# A nanobody at the surface of a carrier domain

A serine at the start of a helix, just past a glycine-rich loop, was the landmark of this site. It belonged to our target, a carrier domain-containing protein, and the binder facing it was a nanobody. Every structure and binding effect described here was computed, and none was measured.

The target: MITSKVHAIWGRALNRDDFSDDDNFFILGGNSLTMTRIQREIHAEIGVAVPMDLLFRKSTVKEISEHIGAALSAD

The starting nanobody: EVQLVESGGGLVQPGGSLTLSCAASGFTISNADMAWYRQAPGKKRELVAFIFVGGIPYYMDSVKGRFTISRDNAKNSVYLQMNSLRAEDTAVYYCAAYDLVLNRLSWGQGTLVTVSS

Structure prediction before any mutation:
Amino acid sequence: MITSKVHAIWGRALNRDDFSDDDNFFILGGNSLTMTRIQREIHAEIGVAVPMDLLFRKSTVKEISEHIGAALSAD
Amino acid sequence: EVQLVESGGGLVQPGGSLTLSCAASGFTISNADMAWYRQAPGKKRELVAFIFVGGIPYYMDSVKGRFTISRDNAKNSVYLQMNSLRAEDTAVYYCAAYDLVLNRLSWGQGTLVTVSS
């Protein structure tokens, strides 16, 4: 559920849907503009504010979804 | 023709230092995010450091505090200063450019860094 939302957010930002949850955002062609967009969309759609340095370090759908899930559970 | 040419790789002892350079041609890096990746034999290519178009650098935890990425837009070049090198830093290092105007990702040919006593 969280992973599906994050996958969709990435797909819109990258204008593609041919990637797995283990693929690195930047290798797929992501950049600073698209990363800012996914940060904003994660906040808007999921309600979690993810710092830019964490998005950089957790740059697969799987990795960032695990962080988001943990953040939501700690509420 | 977009080209990224890495240089500065070589053999160095553990604890040593190297400076990698990446010269860009065919576009201006002033419109691009720039990055260094590395690939060890039998492993996936992994991000090392990223410097956004505005100059803000980001580092993976494995290199933070030891490596420094910098850009020189006037020379159309990006650098990676590598200090306190370890055996696990042995890899082919690649420069990458994320052209924000053309929405294009370009790669260099790679430069080999070997950290061995």
């Amino acid at each position: 559920m969280i992973t599906s939302k994050v996958h969709a957010i990435w797909g819109r930002a990258l204008n593609r849907d041919d990637f797995s949850d283990d693929d690195n955002f930047f290798i797929l062609g992501g950049n600073s503009l698209t990363m800012t967009r996914i940060q904003r969309e994660i906040h808007a759609e999921i309600g979690v504010a993810v710092p830019m340095d964490l998005l950089f370090r957790k740059s697969t759908v799987k990795e960032i979804s695990e962080h988001i899930g943990a953040a939501l559970s700690a509420d | 023709e977009v080209q990224l040419v890495e240089s500065g790789g070589g053999l160095v002892q553990p604890g040593g230092s190297l400076t990698l350079s990446c010269a860009a041609s065919g576009f201006t890096i002033s419109n691009a995010d720039m990055a260094w990746y590395r690939q060890a034999p039998g492993k996936k290519r992994e991000l090392v450091a990223f410097i956004f178009v505005g100059g803000i650098p980001y580092y993976m935890d494995s290199v933070k505090g030891r490596f420094t990425i910098s850009r020189d837009n006037a020379k159309n070049s990006v650098y990676l200063q590598m200090n306190s090198l370890r055996a696990e830093d042995t890899a082919v290092y690649y420069c990458a450019a994320y052209d924000l105007v053309l929405n294009r990702l370009s790669w260099g040919q790679g430069t080999l860094v070997t950290v061995s006593s």

Numbering is sequential along each chain, not by an antibody scheme. At the outset, the binder's Asp33 hydrogen-bonded to that serine, Ser32. CDR2 lay against the target's Phe26 and Phe56, CDR3 covered the loop, and framework Asp61 formed a salt bridge with the target's Arg57. Each mutant was made from the best design so far, which I'll call the parent, and all edits were to the binder.

## The glycine-rich loop and its surroundings

Let's begin with Tyr58→Phe and Tyr98→His. Tyr58, in CDR2, lay against the target's Asp53 and Phe56. Tyr98, in CDR3, touched its Phe26, Gly29, Gly30 and Asn31 and hydrogen-bonded to the Phe26 backbone. The pair was worth a look, because it greatly improved predicted binding, and this mutant became the parent.

His98 kept Phe26 and hydrogen-bonded to the Gly30 backbone instead. Phe58 added the target's Met52, and the binder's Phe52 reached Met35. A compact polar ring may have suited the loop, or a less polar one the methionine, but I can't separate the two.

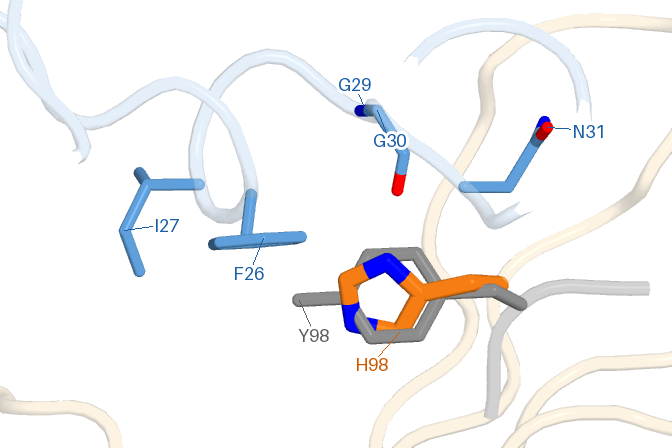
Tyr98→His is shown with the old side chain gray, the new one orange, and the target's Phe26, Ile27, Gly29, Gly30 and Asn31 blue. In every panel, a dashed line is a polar contact in that particular model; the text goes by what most predictions agree on, which may be fewer bonds.

Next came Gly54→Val, at a CDR2 position without steady contact, and His98→Phe, against the target's Phe26 and Gly30. When these entered the parent, predicted binding was greatly weakened. No reliable pose emerged, though phenylalanine's inability to make histidine's hydrogen bond was a plausible cause.

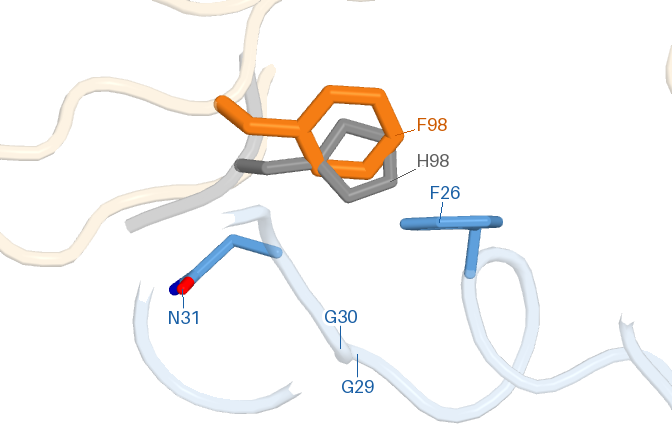
His98→Phe is shown beside the target's Phe26, Gly29, Gly30 and Asn31.

Phe52→Met changed a CDR2 ring touching the target's Ser32 and Met35, while His98→Asn changed the ring at the loop. Carrying both, the mutant was predicted to bind far more weakly. It could not be placed with confidence. Asparagine can hydrogen-bond, but perhaps lacked histidine's reach and packing surface.

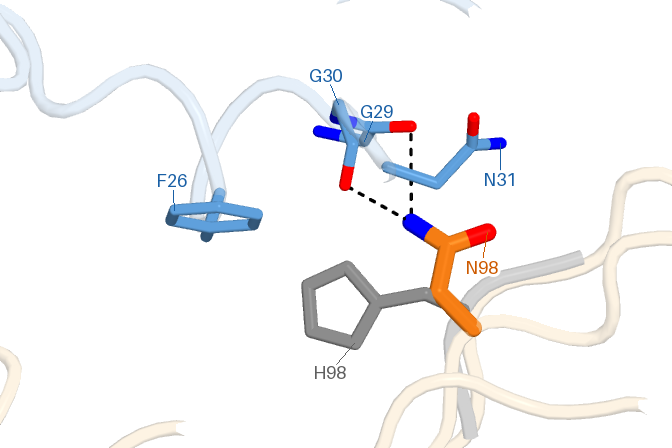
His98→Asn appears with the target's Phe26 and Gly29 to Asn31.

Val53→Gln in CDR2 and Arg104→Asn in CDR3 replaced residues with no lasting target contact. The pair hardly moved predicted binding, so the parent stayed. Neither new side chain engaged the target, which probably explains the indifference.

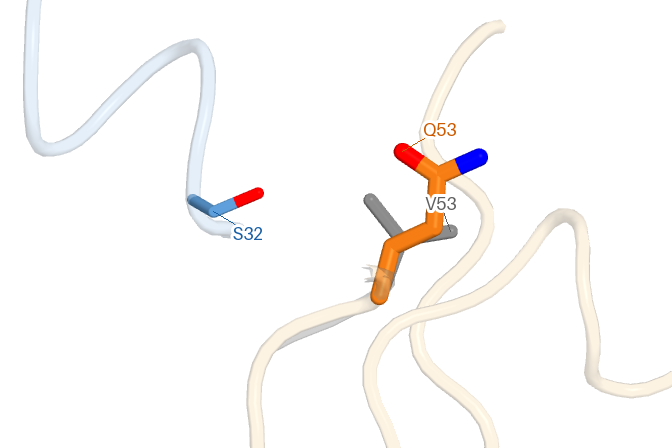
Val53→Gln is drawn with the target's Ser32.

His98→Leu and Asn103→Thr replaced two CDR3 hydrogen-bond partners, of the target's Gly30 backbone and Asn31 respectively. When they were introduced, computed binding fell sharply. The pose was uncertain, but leucine has no polar group to offer, and either edit could have loosened the hold on the loop.

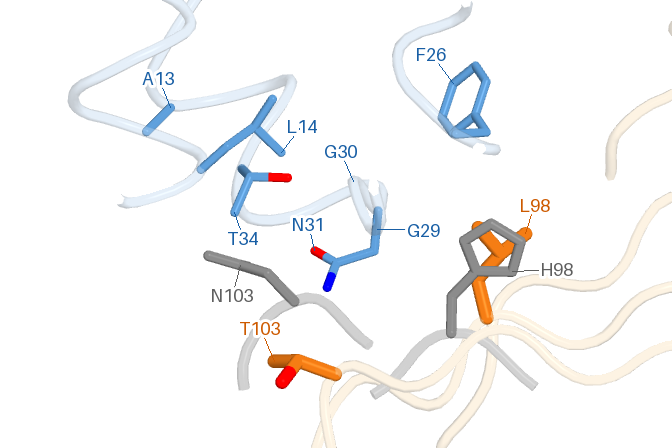
His98→Leu and Asn103→Thr appear among target residues including Phe26, Gly30, Asn31 and Thr34.

## CDR2, CDR3 and the target's phenylalanines

Now consider Phe50→Val with Phe52→Leu, both in CDR2. Phe50 spanned the target's Phe26 and Phe56, and Phe52 met Ser32 and Met35. Carrying these edits, the nanobody was expected to be a much weaker binder. Its pose shifted: Val50 reached only Phe56, Leu52 touched Ser32 and Phe56, and the binder's Asp33 stopped packing against Ser32. Valine was probably too short to bridge two rings.

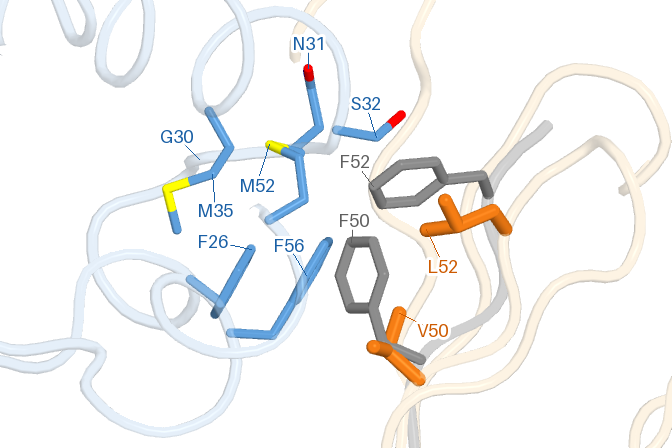
Phe50→Val and Phe52→Leu are shown with target residues including Phe26, Ser32, Met35 and Phe56.

Tyr59→His altered a CDR2 residue that only grazed the target's Phe56 and Arg57. This single edit deserved a look, because it impaired predicted binding. His59 still brushed Phe56, but the binder's Phe52 and Phe58 lost the target's Met35 and Met52, respectively. That suggested an indirect effect on how CDR2 sat.

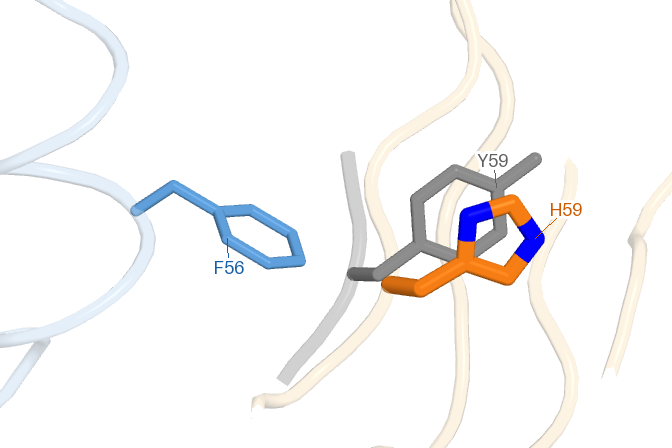
Tyr59→His is drawn beside the target's Phe56.

His98→Asn, at the contact with the target's Phe26 and Gly30, was then paired with Arg104→Gln, at a position without steady contact. When both entered the parent, modelled binding weakened greatly, and no trustworthy pose remained. Since position 104 had tolerated an earlier change, I suspect the loss of histidine.

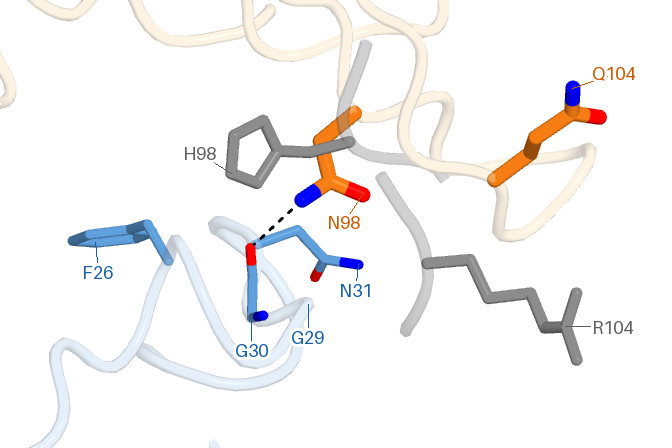
His98→Asn and Arg104→Gln appear with the target's Phe26 and Gly29 to Asn31.

Phe58→Val removed a ring lying against the target's Met52, Asp53 and Phe56, and Asp99→Leu changed a CDR3 residue that skimmed Asn31. With both, the mutant was predicted to be far weaker than the parent. Val58 retained only Phe56, and the binder's Phe52 lost Met35. Leu99 skimmed Asn31 as before, making the missing ring the likelier cause.

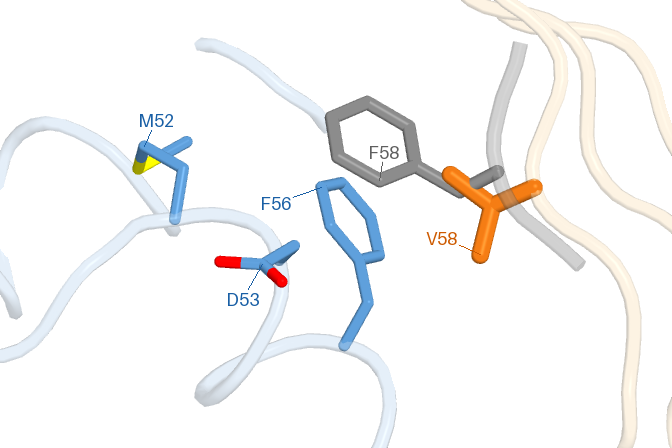
Phe58→Val is shown against the target's Met52, Asp53 and Phe56.

Phe52→Thr, on its own, replaced the ring touching the target's Ser32 and Met35. It merited attention, because it improved predicted binding, and this mutant became the parent. Thr52 touched only Ser32, and the binder's Leu47 and Met60 left the target's Phe56. Those losses don't explain a gain, though a small polar residue may have sat more comfortably beside the serine.

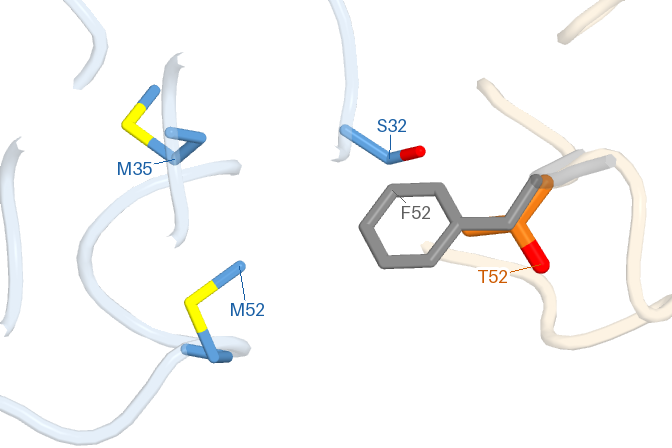
Phe52→Thr appears with the target's Ser32, Met35 and Met52.

## The edges near Arg57 and Leu33

Phe58→Glu and Tyr59→Arg came together. In this parent, Phe58 rested on the target's Asp53 and Phe56, while Tyr59 brushed Arg57. When the two charges were introduced, predicted binding dropped steeply. There was no dependable pose, but like charges may have repelled, glutamate near Asp53 and arginine near Arg57.

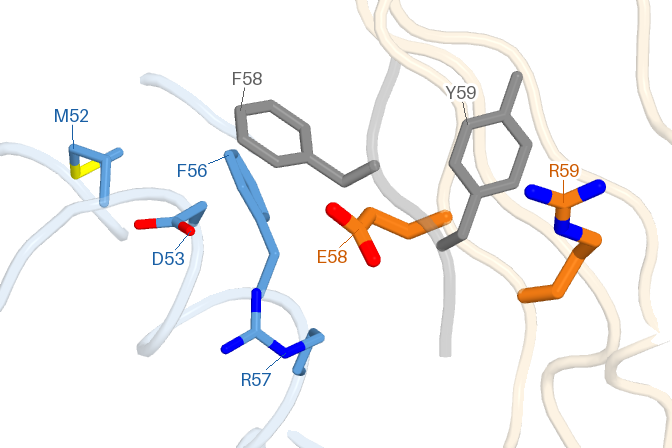
Phe58→Glu and Tyr59→Arg are drawn with the target's Met52, Asp53, Phe56 and Arg57.

Tyr59→Leu changed only that glancing contact with the target's Arg57. Carrying it, the nanobody was expected to bind much like the parent, which was retained. Leu59 brushed Arg57 too. Given the histidine result, hydrophobic character may have mattered more here than a ring.

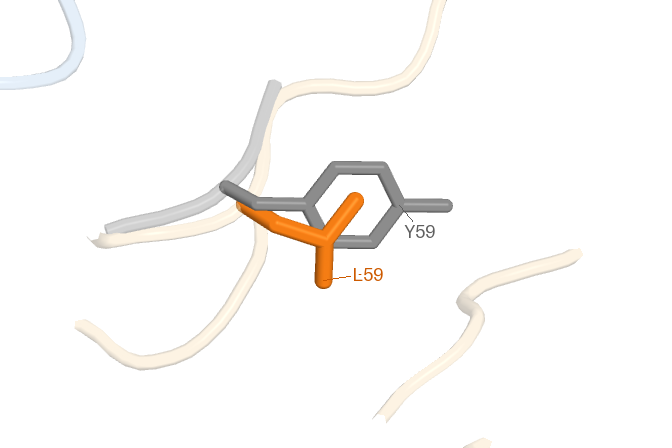
Tyr59→Leu is shown with no target residue near enough to draw.

Over in CDR3, Leu100→Val shortened a side chain touching the target's Asn31 and Leu33. It made little difference to computed binding and was not carried forward. Val100 lost Leu33, while the binder's Asn103 gained a hydrogen bond to Asn31, possibly in compensation.

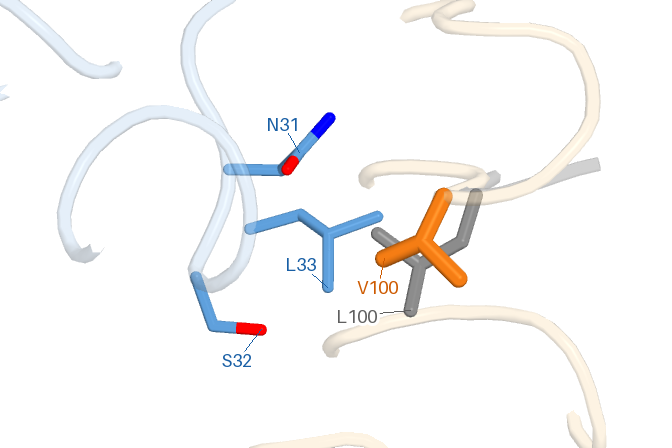
Leu100→Val appears beside the target's Asn31, Ser32 and Leu33.

## The aromatic patch

Phe58→Ser replaced the ring on the target's Asp53 and Phe56, and Leu105→Val trimmed a CDR3 contact with Ile27. When both were introduced, predicted binding became far weaker. Ser58 kept only Phe56, Val105 merely grazed Gly29, and the binder's Met60 and Asp61 let go of Arg57, ending the salt bridge. The smaller residues may have loosened two regions at once.

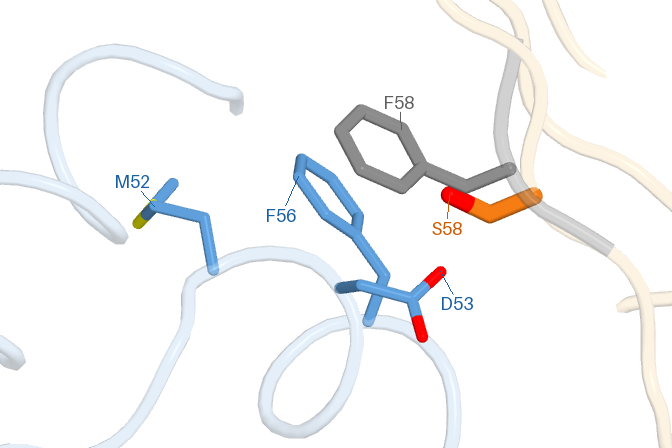
Phe58→Ser is shown with the target's Met52, Asp53 and Phe56.

Phe50→Tyr added a hydroxyl to the ring spanning the target's Phe26 and Phe56, and Gly54→Val again changed a position without steady contact. Carrying both, the mutant was predicted to be a stronger binder and became the parent.

Tyr50 held both rings and added a hydrogen bond to the Ser32 backbone. The binder's Thr52 left Ser32, and its Arg45 reached the target's Ile27. Val54 made no lasting contact, so the hydroxyl is a tempting explanation, but neither edit was tried alone.

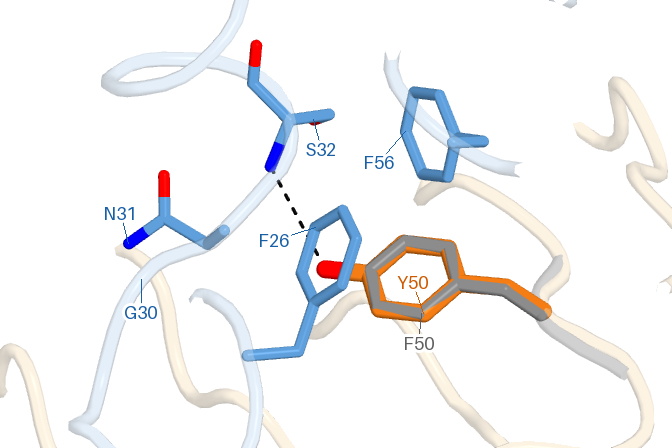
Phe50→Tyr appears among the target's Phe26, Gly30, Asn31, Ser32 and Phe56.

Tyr50→Asn replaced that partner of the target's Phe26, Phe56 and Ser32, while Tyr59→Asp changed the light contact with Arg57. The pair was instructive, because it severely impaired predicted binding. No convincing pose was found. Asparagine probably could not span the two rings, and a charge at position 59 may have added to the cost.

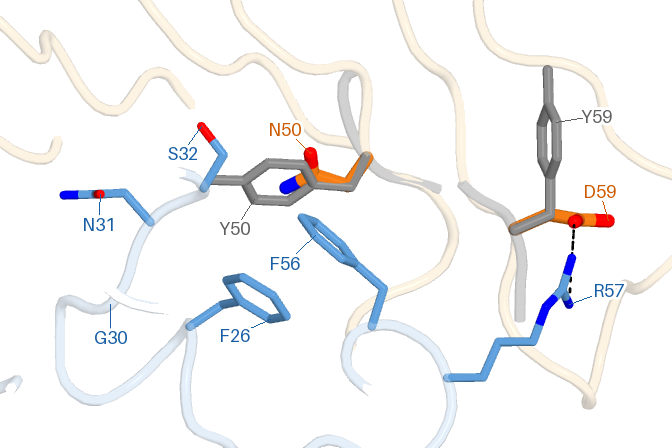
Tyr50→Asn and Tyr59→Asp are drawn with target residues including Phe26, Ser32, Phe56 and Arg57.

## The whole interface

The best design carried Phe50→Tyr, Phe52→Thr, Gly54→Val, Tyr58→Phe and Tyr98→His. It was predicted to bind far better than the starting nanobody, with a confidently modelled interface.

Its sequence: EVQLVESGGGLVQPGGSLTLSCAASGFTISNADMAWYRQAPGKKRELVAYITVVGIPFYMDSVKGRFTISRDNAKNSVYLQMNSLRAEDTAVYYCAAHDLVLNRLSWGQGTLVTVSS

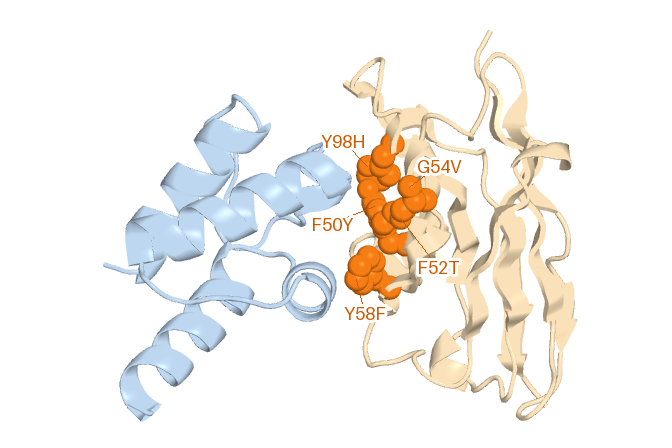
The final complex is shown with the target pale blue, the binder pale orange, and side chains that differ from the start as orange spheres.

So what did this target want? The predictions favored three rings on the binder: tyrosine at 50, bridging the target's Phe26 and Phe56 and bonding to the Ser32 backbone; phenylalanine at 58, against Asp53 and Phe56; and histidine at 98, touching Phe26 and bonding to the Gly30 backbone. Around them, the binder's Asp33 held Ser32, its Asp61 paired with Arg57, and its Tyr37, Arg45, Leu105 and Trp107 gathered around Ile27.

The predictions also preferred threonine to phenylalanine at binder position 52, accepted tyrosine or leucine at 59, and tolerated the changes at 53, 100 and 104. They disfavored histidine at 59, along with every mutant that put a charge there, removed the ring at 50 or 58, or replaced His98, although those mutants all carried two edits.